Designing a minibinder against ribonuclease VapC

The target was VapC, a ribonuclease from Ancylobacter. Its largely helical binding site combined a hydrophobic patch with an acidic flank and a polar rim.

Target sequence: MRLYWDTNTFIRMVETGDIVGQQLGRLLTRALDGRASIVTSELTLAELLVEPLRRQDDELLDAYRDLFTAASRIDIAVVDRPVPLATAQIRADHAPTKLPDAIHVATAELAACTHFVSADRRLPPRPLLRRVSLDVESLTILAEDEY

The starting binder, 76 residues long: MTKAEKLEEKLEAYIAAFFFFIRVFKYNVPKMIDDIDEDDREYIRSMAQDLIEFFEDIIKLAEKIEEVKEEEEEEQ

In silico complex, binder last:
């Protein structure tokens, strides 16, 4: 099982302080055990860090630095040439899809992710990529489907 | 890499992840201080339980590494 996490999913785990975020933390632990893979994009860093940098929130900056360097069994995919090309195709096929969302979806597909963990219901449906909602029931079911 | 070396990398990752979860806990709990409701208490309880389980896993990994090192020494 290869799980793509978008920017808002990381925000939910780190910044919200609720039970859904705690359940996301349990999924991260399963990746450490090798029972799952977590994938994201280098774009995710550019999206995550804007507000903490603007507010000079050093505690939050440290948490994200630790997540993506010290704690990481997270595959952080580069935004190389195949990503913009797939992104352009997604947006050509579905015009309402905004550029960052299309980059996340393209990255997930190129990395052969099976699940897209996101609260964003507006994402275009993709045949090989199942969106997982950010709620306790959906995350519990996902945690029970380990391979 | 040897079996022991693979387990040592896993232990390092677990320790780093533990410190990350401590930061998450430290970041969120102070926001609750003035009015801790039932959802806040559930979050605190659940996060604390996860940290306990994380410590238990670190202990098990450290013990397993020692067992594997003894086995590798006996093969020489």
């Amino acid at each position: 099982m290869r799980l793509y996490w978008d920017t808002n999913t990381f925000i939910r785990m780190v910044e919200t302080g609720d039970i859904v975020g705690q359940q996301l933390g349990r999924l991260l632990t399963r990746a450490l055990d090798g029972r799952a893979s977590i994938v994201t994009s280098e774009l995710t860093l550019a999206e995550l860090l804007v507000e903490p940098l603007r507010r000079q929130d050093d505690e939050l900056l440290d948490a994200y630095r630790d997540l993506f360097t010290a704690a990481s069994r997270i595959d952080i995919a580069v935004v190389d040439r195949p990503v913009p090309l797939a992104t352009a195709q997604i947006r050509a096929d579905h015009a309402p899809t905004k550029l960052p969302d299309a980059i996340h979806v393209a990255t997930a597909e190129l990395a052969a992710c099976t699940h897209f963990v996101s609260a964003d219901r507006r994402l275009p449906p993709r045949p090989l990529l199942r969106r997982v909602s950010l709620d306790v029931e959906s995350l519990t079911i996902l945690a029970e489907d380990e391979y | 890499m040897t079996k022991a070396e693979k387990l040592e990398e896993k232990l390092e990752a677990y320790i780093a992840a533990f410190f990350f979860f401590i930061r998450v806990f430290k970041y969120n709990v102070p926001k609750m201080i003035d009015d801790i409701d039932e959802d806040d208490r559930e979050y605190i309880r659940s996060m604390a339980q996860d940290l306990i389980e994380f410590f238990e896993d670190i202990i098990k990994l450290a013990e397993k590494i020692e067992e594997v090192k003894e086995e590798e020494e006996e093969e020489q």

The binder's first helix lay across the target's hydrophobic M13, V14, L28, L32 and L67 and reached its acidic E59, D62 and D66. The second helix ran past target G17, Q22 and R26. All structures and binding outcomes here came from computation, not from experiment.

The first mutant was F21L/R23Q/Y27N/E42V. Binder F21 had rested on target G25 and L28, R23 had formed salt bridges with target D62 and D66, Y27 had contacted target E15, D57 and L60, and E42 had met target I19. The set was predicted to impair binding severely. No reliable pose emerged, so lost aromatic packing and charge pairing were only plausible causes.

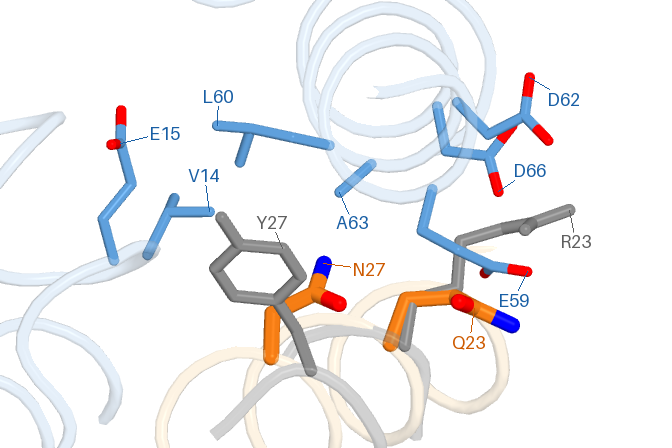
Y27N and R23Q overlaid on the earlier pose near target E15, L60, D62 and D66, with old side chains gray, new ones orange and target residues blue. Dashes in these pictures mark polar contacts in a single prediction; the description keeps to bonds found in a majority of the models.

In E9Y/Y14I/D50W, binder E9 had lacked a steady partner, Y14 had engaged target L32 and D33, and D50 had bonded to target Q22 and R26. The combination was predicted to be neutral. I14 only grazed target L32, while W50 spread over target Q22, G25, R26 and T29, so gains may have offset losses.

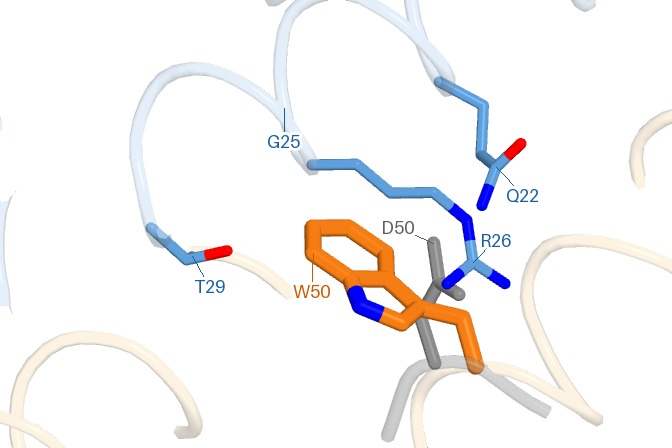
D50W beside target Q22, G25, R26 and T29.

Next came A13D/F20I/Y27L/M47T. Binder F20 had nestled among target M13, V14, L28, A63 and L67, while A13 had brushed target L32, Y27 had hydrogen-bonded to target D57, and M47 had met target Q22. This mutant greatly underperformed in silico. Although D13 paired with target R73, I20 lost target M13, V14, L28 and A63, and L27 lost the hydrogen bond. The smaller side chains probably filled the site poorly.

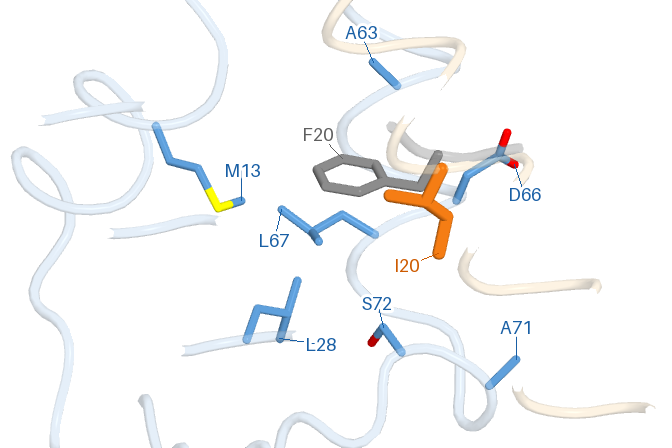
F20I among target M13, L28, D66, L67 and S72.

E9P/R23E/N28D replaced the binder's free E9, its salt-bridging R23, and N28, which had hydrogen-bonded to the backbone of target V14 and G17. A far weaker binder was expected, and it could not be placed reliably. Added negative charge may have repelled the acidic flank, and proline may have disturbed the helix.

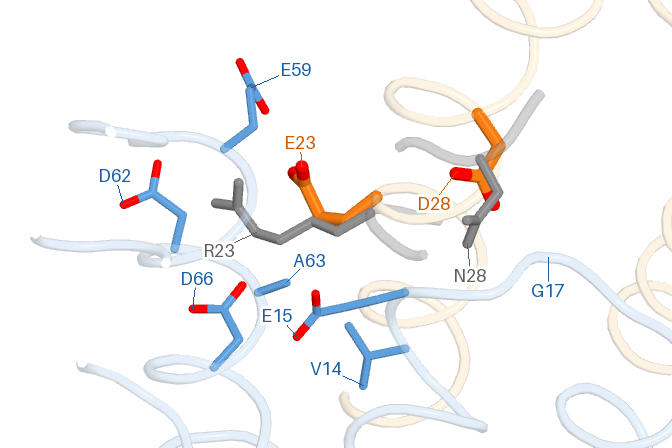
N28D and R23E overlaid on the earlier pose near target V14, G17, D62 and D66.

A13F/A17W/N28T/K31L changed two binder alanines that skimmed target L32, along with N28 and K31, which bonded to the target backbone at V14, G17 and E15. These replacements were predicted to diminish binding. W17 reached target L28, L32 and L67, but the backbone hydrogen bonds vanished, perhaps outweighing the added packing.

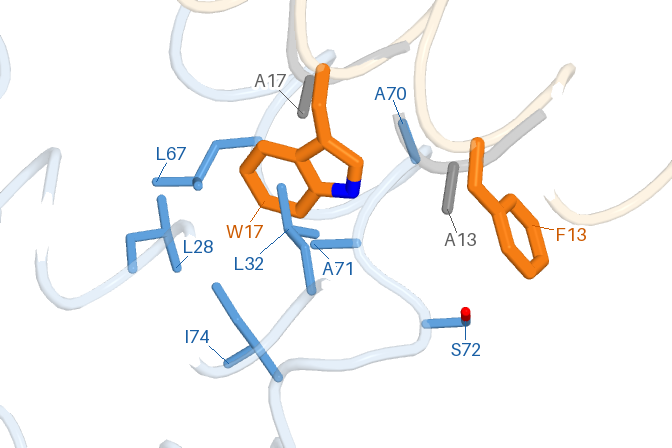
A17W and A13F near target L28, L32, L67 and A71.

Y43W/M47Y altered the second helix, where Y43 had lain against target G17, D18 and Q22, and M47 against target Q22. The pair was predicted to improve binding and became the current lead. W43 hydrogen-bonded to the backbone of target D18, Y47 stayed on target Q22, and binder S46 gained hydrogen bonds to that glutamine. Aromatics with polar groups apparently suited this rim, though neither replacement was tested alone.

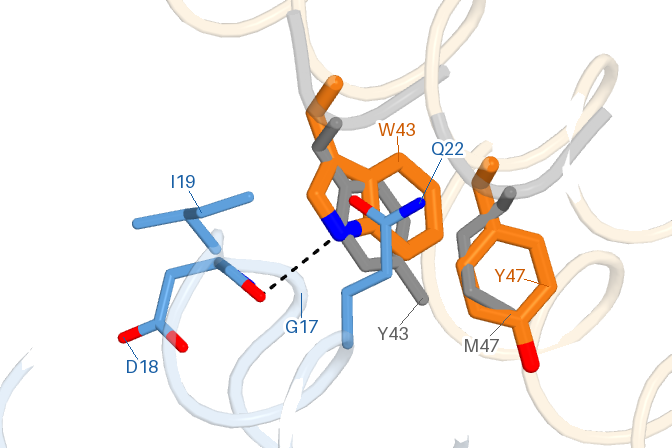
Y43W and M47Y beside target G17, D18, I19 and Q22.

In T2N/K10L, binder T2 had made no lasting contact, and K10 had formed a salt bridge with target D33. Predicted binding was essentially unchanged. N2 remained free and L10 lightly touched target L32 and R73, suggesting that the bridge was dispensable.

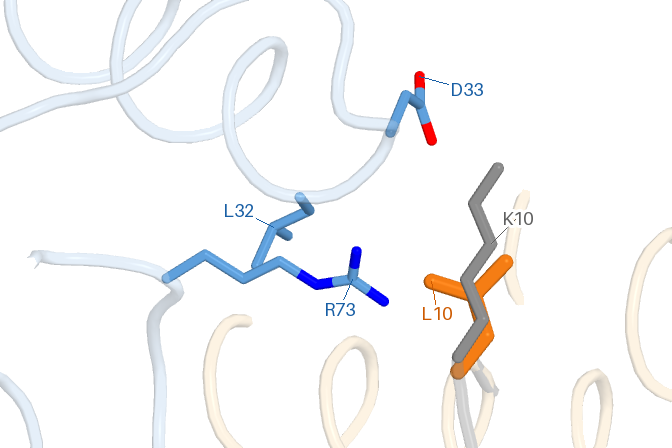
K10L near target L32, D33 and R73.

F20L/N28Q/M32D/F54L involved binder F20 in the hydrophobic patch, N28 and M32 near target G17, and F54 on target T29 and L32. It was predicted to be strongly deleterious. Q28 still bonded to the target backbone, but L20 contacted only target D66 and L67, and D32 and L54 made little or no contact. Losing the ring at position 20 was again a likely contributor.

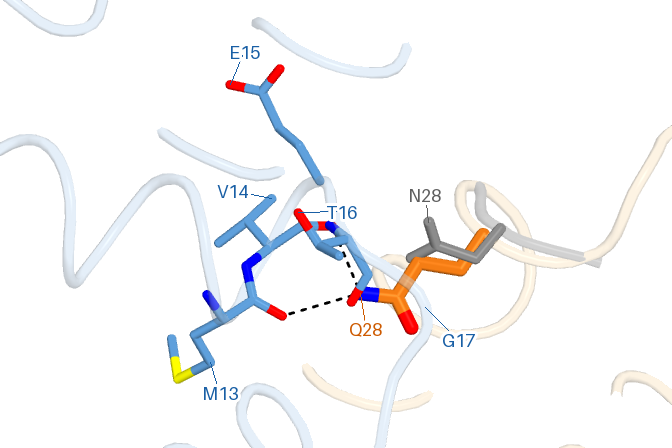
N28Q beside target M13, V14, T16 and G17.

F21T/R23K/F54W changed binder residues that had sat on target G25 and L28, on the acidic flank, and on target T29 and L32, respectively. It underperformed the current lead in silico. K23 paired with target D62 and D66, and W54 kept its predecessor's partners, but T21 disengaged, possibly leaving hydrophobic surface uncovered.

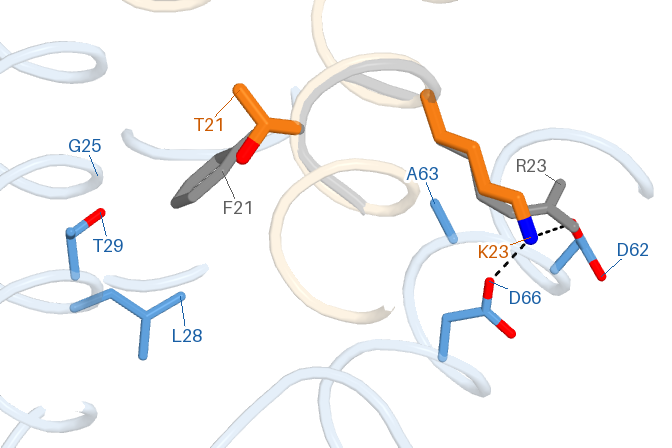
R23K and F21T near target G25, L28, D62 and D66.

Before V24T/D50N, binder V24 had leaned on target V14, and D50 had formed a hydrogen bond with target Q22 and a salt bridge with target R26. The pair was predicted to impair binding. T24 still met target V14, and N50 hydrogen-bonded to both former partners. A hydroxyl in a hydrophobic spot or the lost charge could have been responsible.

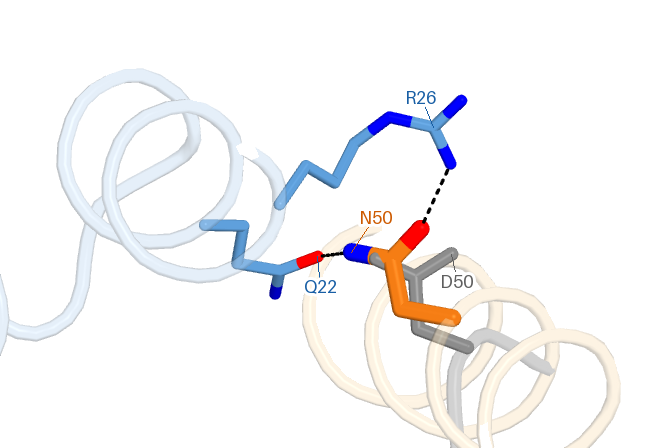
D50N beside target Q22 and R26.

F21L/R23K revisited the binder's ring on target G25 and L28 and its arginine on the acidic flank. The predicted effect was neutral. L21 skimmed target G25 and T29, and K23 bridged to target D62 and D66. Leucine thus seemed tolerable here, making F21L an unlikely sole cause of the first mutant's decline.

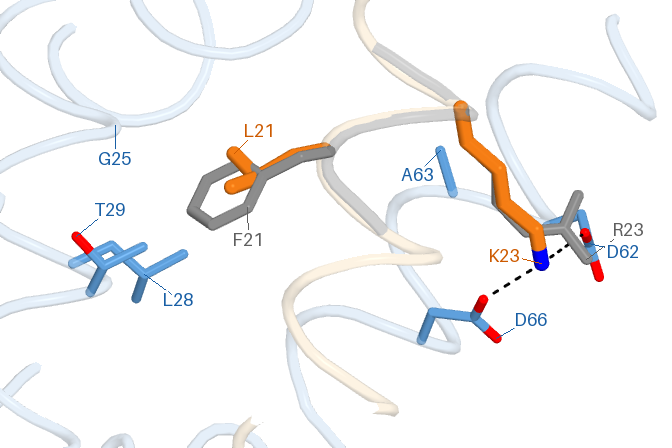
R23K and F21L near target G25, T29, D62 and D66.

In F20Y/R23A/K26R, binder F20 had filled the hydrophobic patch, R23 had paired with target D66, and K26 had just reached target E59. This was expected to be a much weaker binder. Y20 kept most of the packing and R26 bridged to target E59, but A23 retained only target A63. Burying a hydroxyl and removing a positive charge were both plausible costs.

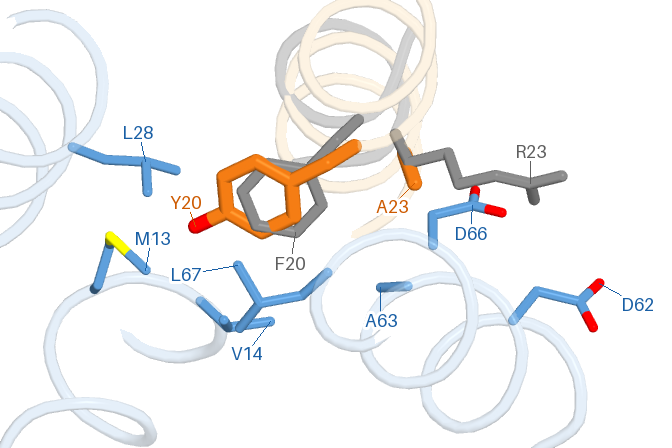
F20Y and R23A among target M13, V14, A63, D66 and L67.

E9A/A16M replaced the binder's unengaged E9 and its A16, which had rested on target A71. The mutant matched the current lead in silico. A9 brushed target R73 and M16 found no steady partner, so the extra length apparently added nothing.

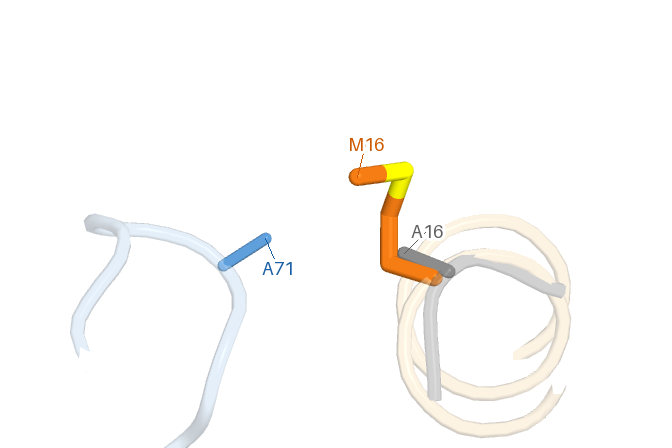
A16M near target A71.

In A13M/A16M/S46L, both binder alanines had lain near target A71, and S46 had hydrogen-bonded to target Q22. The set was predicted to diminish binding. M13 settled against target L32, A71 and R73, and M16 grazed target A70, while L46 touched target Q22 without hydrogen bonding. Since A16M had been tolerated before, suspicion fell on the lost bonds or the bulk at position 13.

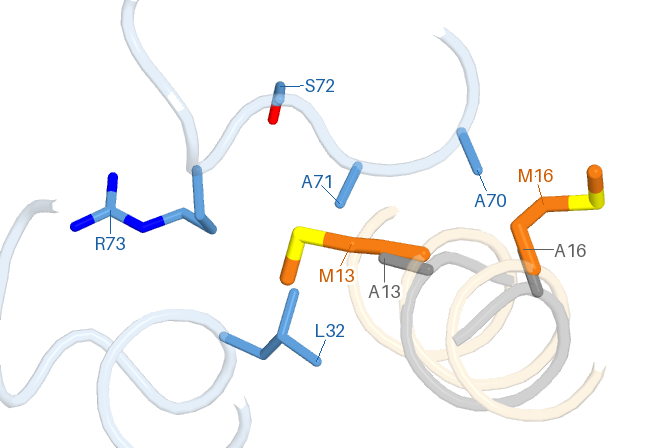
A13M and A16M near target L32, A70, A71 and R73.

A13S/R23K/P30D followed. Binder A13 had skimmed target L32 and A71, R23 had bridged to target D66, and P30 had lacked a stable contact. The trio was predicted to boost binding and was carried forward. S13 made only light contact, K23 kept the bridge, and binder K26 gained one with target E59, although D30 sat near that same negative charge. These contacts did not clearly explain the gain; removing a helical proline may have helped.

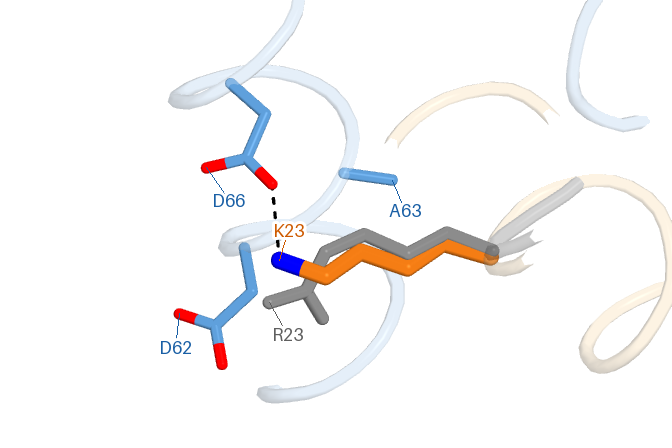
R23K beside target D62, A63 and D66.

In K10L/A16H/A17I/F54L, binder K10 had paired with target D33, A16 had met target A70 and A71, and A17 and F54 had shared target L32. The mutant outperformed the current lead in silico and replaced it. H16 hydrogen-bonded to target T69, S72 and the D66 backbone, I17 covered target L28, L32 and S72, and L10 met target L32. Binder S13 gained hydrogen bonds to target A71 and R73, while L54 only grazed target T29. A closer fit along the first helix probably outweighed that retreat, though no single replacement could be credited.

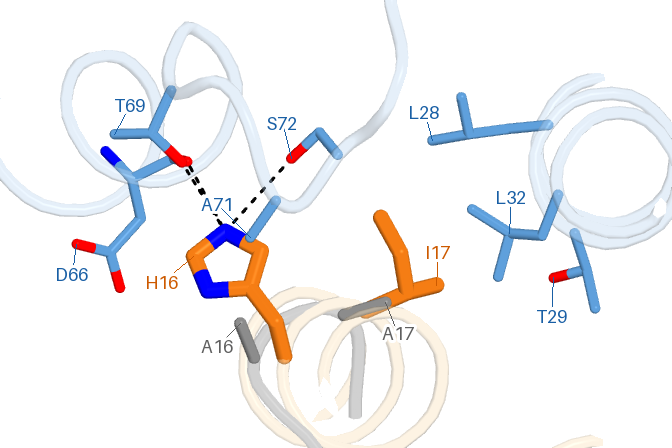
A16H and A17I among target L28, L32, D66, T69 and S72.

E9Q/S46Q changed binder E9, which had brushed target R73, and S46, which had hydrogen-bonded to target Q22. The pair was predicted to be deleterious. Q9 behaved much like E9, whereas Q46 lost the bonds and scarcely reached target Q22 and R26. As with leucine, a longer side chain seemed unable to reproduce serine's geometry.

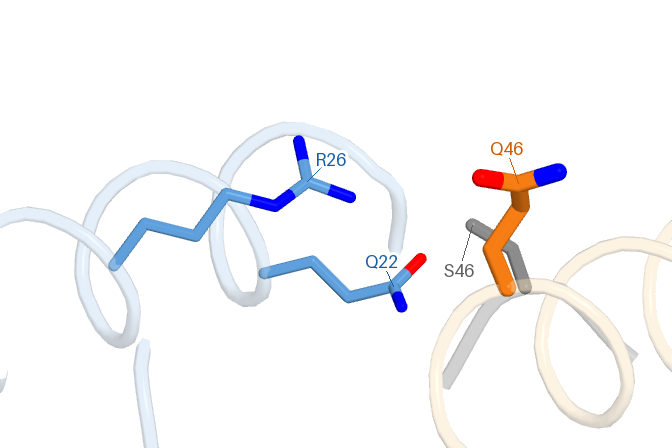
S46Q beside target Q22 and R26.

The best design carried K10L/A13S/A16H/A17I/R23K/P30D/Y43W/M47Y/F54L and was expected to be a far stronger binder than the starting design.

Its sequence: MTKAEKLEELLESYIHIFFFFIKVFKYNVDKMIDDIDEDDREWIRSYAQDLIELFEDIIKLAEKIEEVKEEEEEEQ

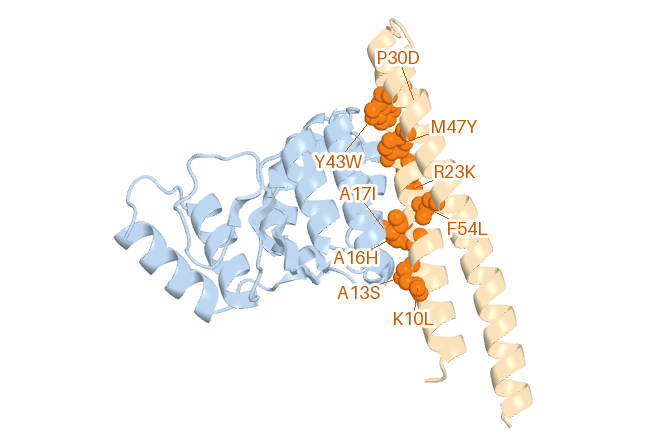
The whole final complex, with the target pale blue, the binder pale orange and side chains that differ from the start as orange spheres.

Overall, the predictions favored a binder with a hydrophobic center built from F20, I17, V24 and phenylalanine or leucine at position 21. Facing the target's acidic flank, they favored lysine or arginine at binder position 23, supported by K26 and the aromatic Y27. Around the edges, they favored well-placed hydrogen bonds: binder S13 and H16 toward the target stretch from D66 to R73, binder N28, K31 and W43 toward the target backbone, and a small S46 and acidic D50, alongside Y47, at target Q22.

Because replacements always came in groups, the warnings remained inferences. The predictions argued against replacing binder F20, shrinking Y27, removing or reversing the charge at position 23, putting polar side chains at 21 or 24, and enlarging S46.